# Editing a nanobody against a Cuscuta Bet v I family protein

The target was a Bet v I/Major latex protein domain-containing protein from Cuscuta.

Target sequence, possibly a single domain: MRSSSPMAAGQEEVPEWIGKATAKLQGPKPHQVWSVLVEDFCNIHRWLPAVDDCWQVAGVKGEVGAVRCVATGGGKKLCNETLISVDHGARCLSYRALENNVGIHRYVSTMKVLPAAEGGGGDDEAPGCRIEWSYEADPLDGMSRERFDGLIRNHLDGMVENLEKTFPLNS

Starting nanobody: QVQLVESGGALVQPGGSLRLSCAASGFIFGIRLMRWYRQAPGKEREWVAGMVVRKDKPSYEDSVKGRFTISRDDARNTVYLQMNSLKPEDTAVYYCNVVGFPEYWGQGTQVTVSS

The site lay mainly on target strands, around D52, D53, W55, K76 and L78, and included the G73–G75 loop and helix residue H45. Numbering is sequential along each chain, without an antibody scheme.

All structures and binding changes here were computed, and none was measured. At each step a script edited the parent sequence, meaning the best design so far.

## 1. F29->L, R32->Y and F101->N

Binder F29 rested against target Q56, V57 and A58. R32 paired with target D53 and touched W55, while F101 met target L78, E99 and N100.

The variant scored far below the parent sequence and was dropped. It could not be placed reliably. Losing the D53 salt bridge may have hurt, but no edit was isolated.

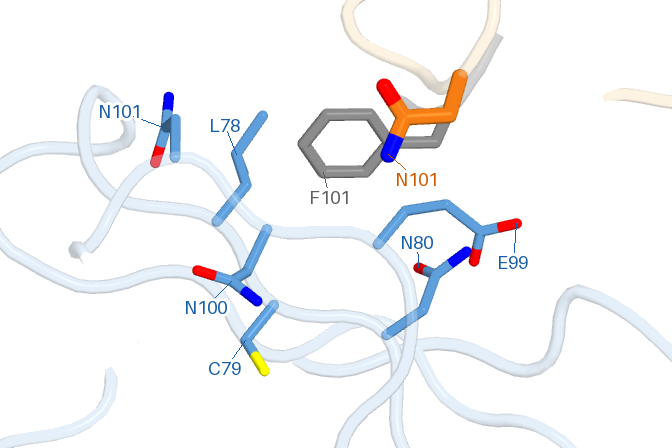
F101->N overlaid on the parent's pose near target L78, E99 and N100, with the old side chain gray, the new one orange and target residues blue. Dashes in these pictures mark polar contacts in a single prediction; the text counts only contacts that most of the models share.

## 2. P58->L

Binder P58, in CDR2, had no consistent contact with the target.

Predicted affinity was essentially unchanged, and proline stayed. Leucine found no partner either, suggesting a position outside the interface.

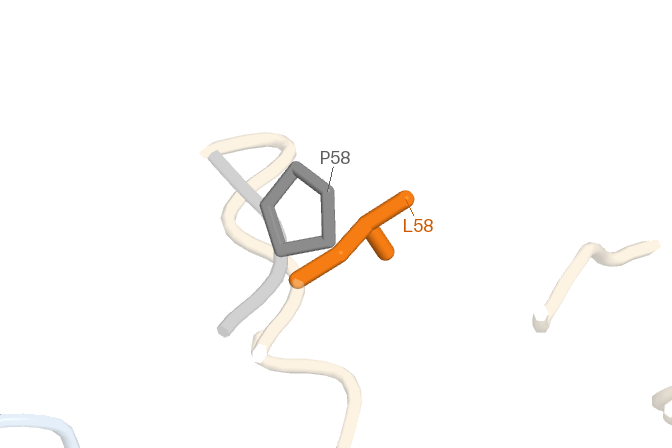
P58->L, with no target residue close enough to draw.

## 3. L33->Y

Binder L33, in CDR1, sat against target W55 and G75.

The modelled interface deteriorated, so leucine remained. Tyrosine kept both contacts and also reached target A71. Its bulkier, more polar side chain may have fitted poorly between the tryptophan and the loop, despite touching more.

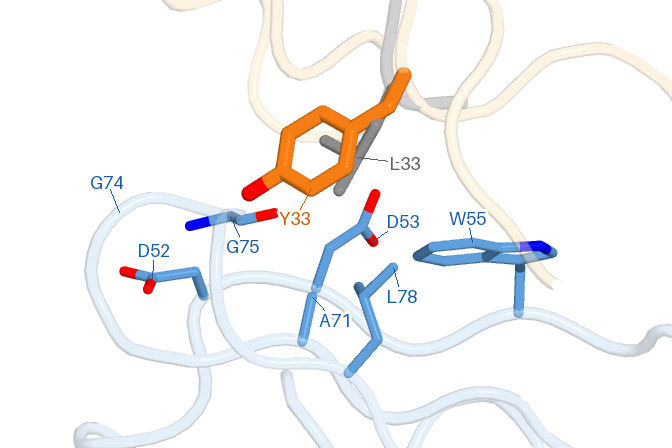
L33->Y beside target W55, A71 and G75.

## 4. L33->A and F101->G

These edits trimmed binder L33, next to target W55 and G75, and CDR3's F101, next to target L78, E99 and N100.

The pair came out far behind in the prediction and was discarded. No dependable binding geometry emerged, possibly because hydrophobic surface was stripped from two loops at once.

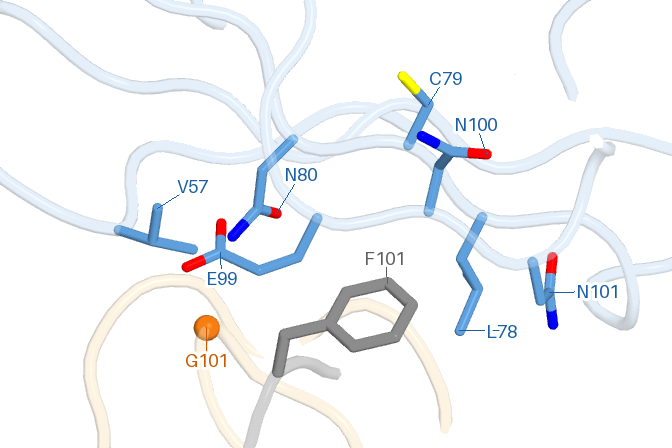
F101->G overlaid on the parent's pose near target L78, E99 and N100.

## 5. R54->A, V99->D and F101->M

Binder R54, in CDR2, touched target H45. In CDR3, V99 and F101 both leaned on target L78.

Predicted affinity decreased sharply, and the parent sequence stood. The variant's placement was uncertain. A carboxylate beside leucine could be costly to desolvate, though either other edit might also have contributed.

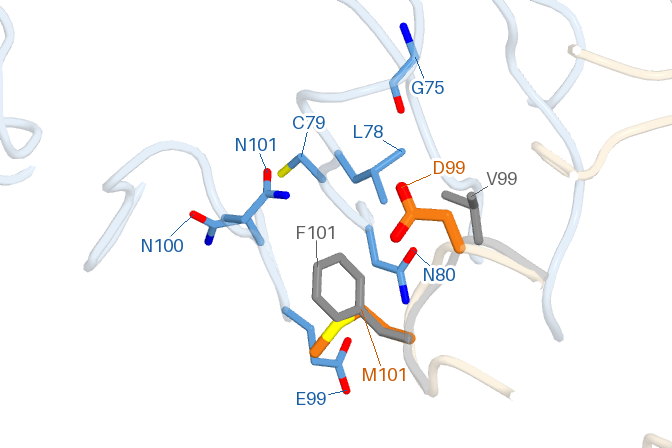
F101->M and V99->D overlaid on the parent's pose near target G75, L78 and E99.

## 6. R32->E, L33->A and F101->Y

Binder R32 and L33 shared target W55, with R32 also bridging to D53. F101 lay against target L78, E99 and N100.

The modelled interaction got much weaker, and nothing was kept. With no trustworthy arrangement to inspect, repulsion between the new glutamate and target D53 was only one plausible explanation.

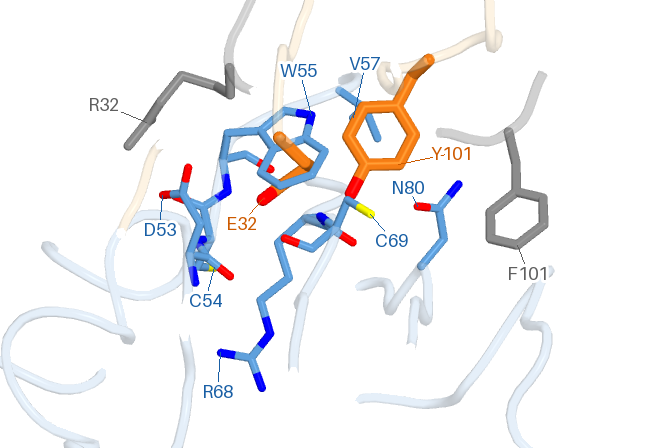
F101->Y and R32->E overlaid on the parent's pose near target D53, W55 and N80.

## 7. L33->Q

Glutamine replaced the binder leucine that touched target W55 and G75.

This scored below the parent sequence and was rejected. Q33 retained only target W55, while binder R54 lost target H45 and V99 lost target L78. Together with the tyrosine result, this suggested a preference for a medium-sized, nonpolar side chain.

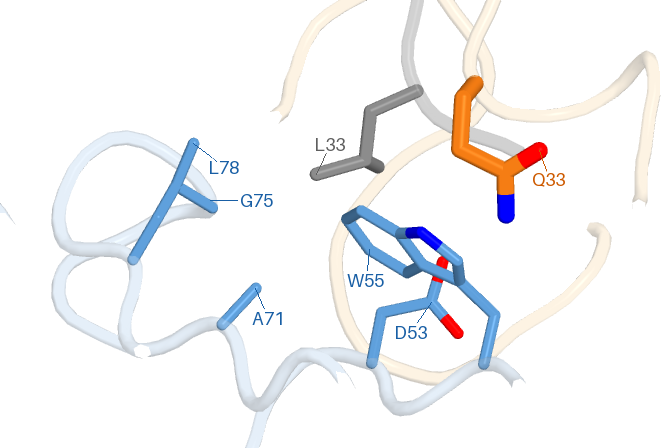
L33->Q near target W55, G75 and L78.

## 8. K55->R and G100->A

Binder K55, in CDR2, formed a salt bridge with target D52. G100, in CDR3, only grazed target L78.

The modelled interface improved, and both edits entered the parent sequence. R55 kept the bridge and hydrogen-bonded to the backbone of target P49 and V51, while A100 settled against L78. Binder L33, W47 and V52 gained target L78, K76 and D53, respectively; F29 lost target A58 and V99 lost L78. Arginine's extra donors or alanine's methyl group could have helped seat the loops, but their effects were not separated.

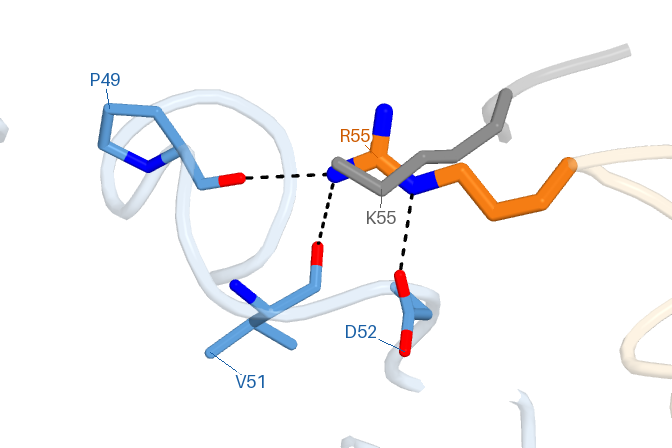
K55->R beside target P49, V51 and D52.

## 9. L33->F and A100->D

Binder L33 now touched target W55 and L78, and A100 also met L78.

The result fell far behind in the prediction and was set aside. No clear binding mode remained. Crowding by the ring, or charge against a hydrophobic patch, may have been responsible.

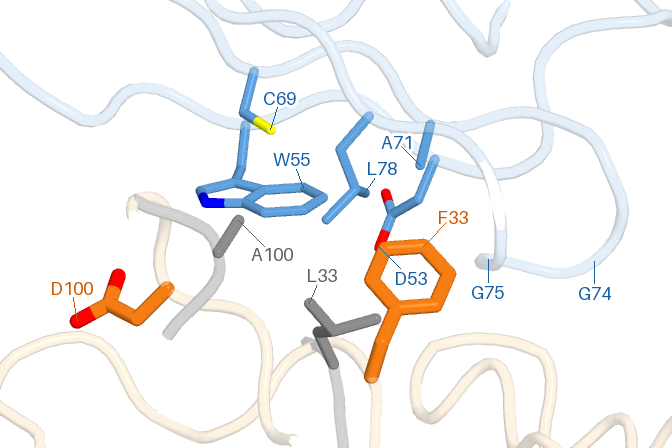
L33->F and A100->D near target W55, A71 and L78.

## 10. R35->Y and R54->P

Binder R35, in CDR1, just brushed target L78. R54 now touched target H45, hydrogen-bonded to the D52 backbone and formed a salt bridge with D53.

The modelled interface deteriorated severely, so both arginines stayed. The variant had no reliable placement. Proline cannot supply arginine's polar contacts and restricts the backbone, which offered a likely explanation without clearing the tyrosine.

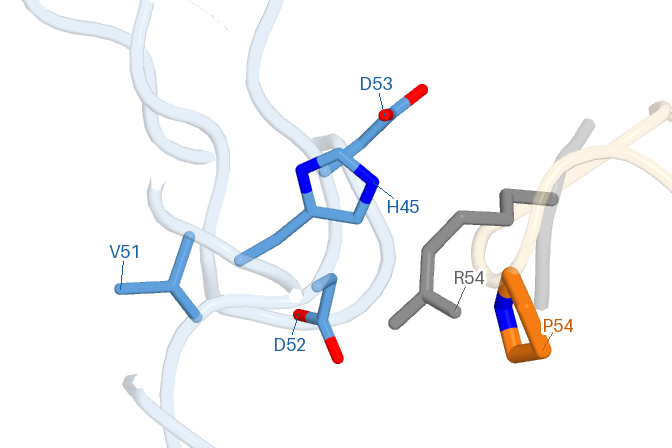
R54->P near target H45, D52 and D53.

## 11. F29->G, R55->K and F101->M

Binder F29 no longer had a stable partner. R55 engaged target P49, V51 and D52, and F101 touched target L78, N80, E99 and N100.

Predicted affinity decreased greatly, leaving the parent sequence in place. The modelled complex was too uncertain for contacts to explain the loss.

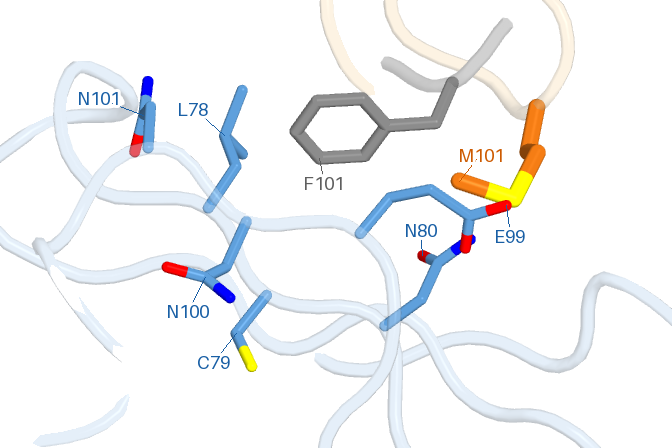
F101->M overlaid on the parent's pose near target L78, N80, E99 and N100.

## 12. R55->I, F101->I and E103->Q

Binder R55 held target D52 and nearby backbone, and F101 covered the target patch around L78 and N80. E103, in CDR3, made no lasting contact.

This combination scored far below the parent sequence and was not retained. It yielded no credible orientation, so the loss could not be traced to any one edit.

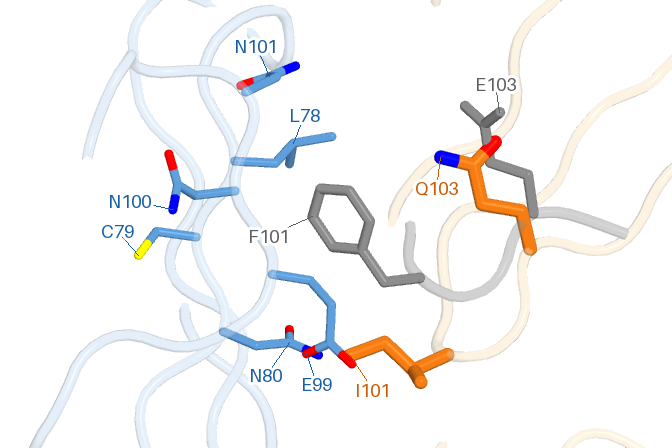
F101->I and E103->Q overlaid on the parent's pose near target L78, N80 and E99.

## 13. D56->N, F101->I and P102->E

Neither binder D56 in CDR2 nor P102 in CDR3 consistently touched the target. F101 still met target L78, N80, E99 and N100.

The variant came out ahead in the prediction and became the parent sequence. None of the new residues made a persistent contact, but the nanobody shifted. Binder R35 hydrogen-bonded to the target's G75 backbone, V52 reached target G74, and E61 paired with target K76. Binder V52 and R54 lost their packing against target D53, and A100 left L78.

The benefit may have come from this repositioning. F101->I had also appeared in step 12, so the accompanying edits evidently mattered.

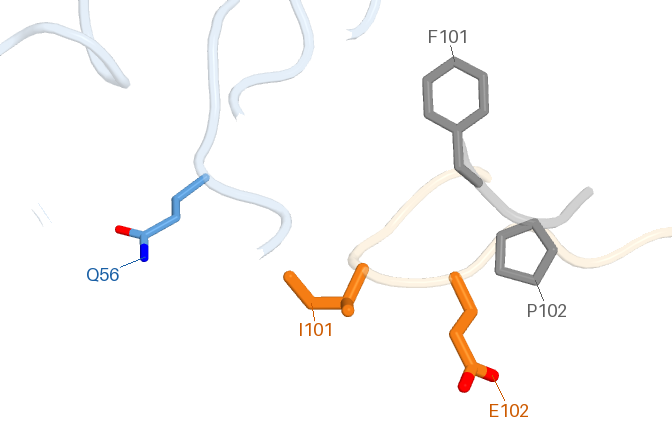
F101->I and P102->E near target Q56, with the old binder overlaid on the new pose.

## 14. R55->I

Binder R55 still formed a salt bridge with target D52 and a hydrogen bond to the V51 backbone.

Predicted affinity increased, and isoleucine was carried forward. I55 had no regular target partner, and binder E61 lost its bridge to target K76, but R54 regained packing against target D53. Removing the neighboring arginine may have let R54 settle better. In this background, the salt bridge from position 55 was dispensable.

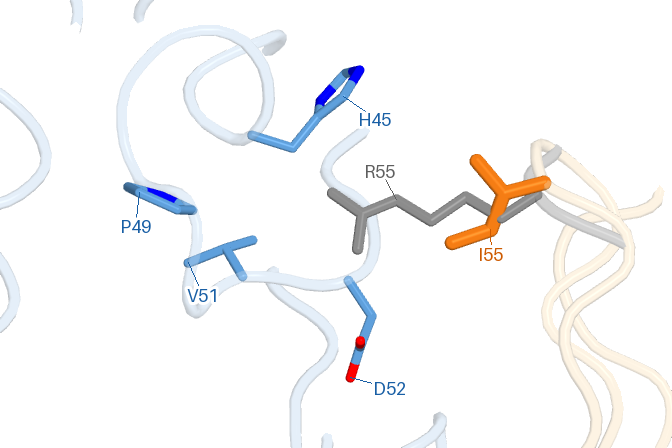
R55->I near target H45, P49, V51 and D52.

## 15. M34->K and E103->Q

Neither binder M34 in CDR1 nor E103 in CDR3 had a sustained target contact.

The modelled interaction got stronger, and both edits were kept. K34 made no stable contact, and Q103 only skimmed target L78, so contacts did not explain the gain. Both edits raised the binder's net charge, which might have suited the site's aspartates.

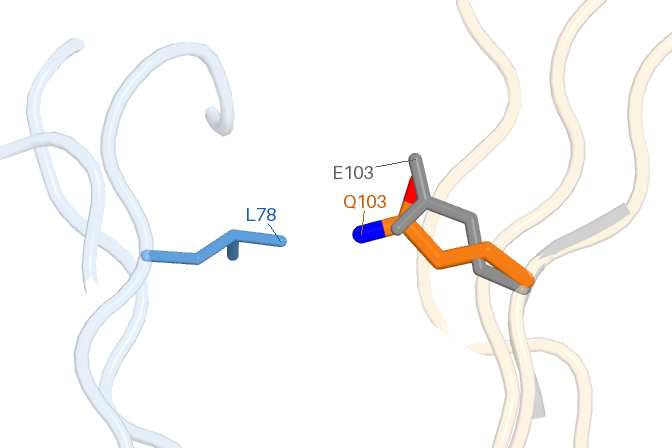
E103->Q near target L78.

## What the target favored

The best design came from step 15: QVQLVESGGALVQPGGSLRLSCAASGFIFGIRLKRWYRQAPGKEREWVAGMVVRINKPSYEDSVKGRFTISRDDARNTVYLQMNSLKPEDTAVYYCNVVAIEQYWGQGTQVTVSS

It carried M34->K, K55->I, D56->N, G100->A, F101->I, P102->E and E103->Q. It scored far above the start, and its interface was predicted with confidence.

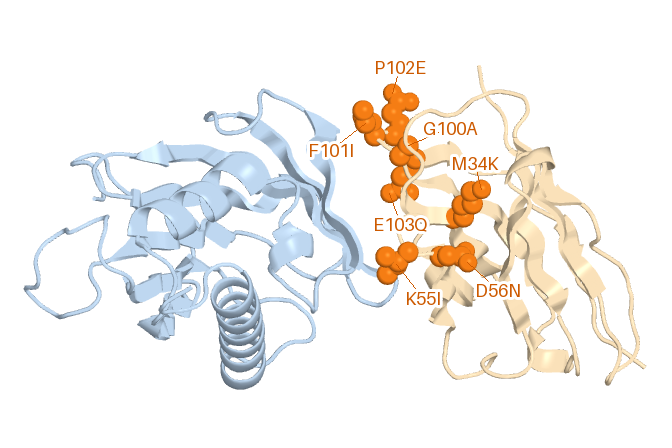
The final complex, with the target pale blue, the binder pale orange and side chains that differ from the start as orange spheres.

The predictions favored basic side chains facing the target's aspartates. Binder R32 and R54 formed salt bridges with target D53, and K57 with target D52. R54 also touched target H45 and hydrogen-bonded to the D52 backbone.

Around target W55, they favored compact nonpolar residues. Binder L33 spanned target W55, G75 and L78, while V99 rested on the tryptophan and A100 hydrogen-bonded to it through its own backbone. Along the glycine loop, binder R35 bonded to the target's G75 backbone, V52 and S59 met target G74, and framework W47 lay against target K76.

The clearest things to avoid were tyrosine and glutamine at binder position 33. Replacing R32, R35 or R54, or putting aspartate at 99 or 100, also fared poorly, though only tested alongside other edits. Binder positions 55 and 101 ultimately needed no steady contact: the predictions favored keeping leucine against the target's W55 and positive charge around its D52 and D53.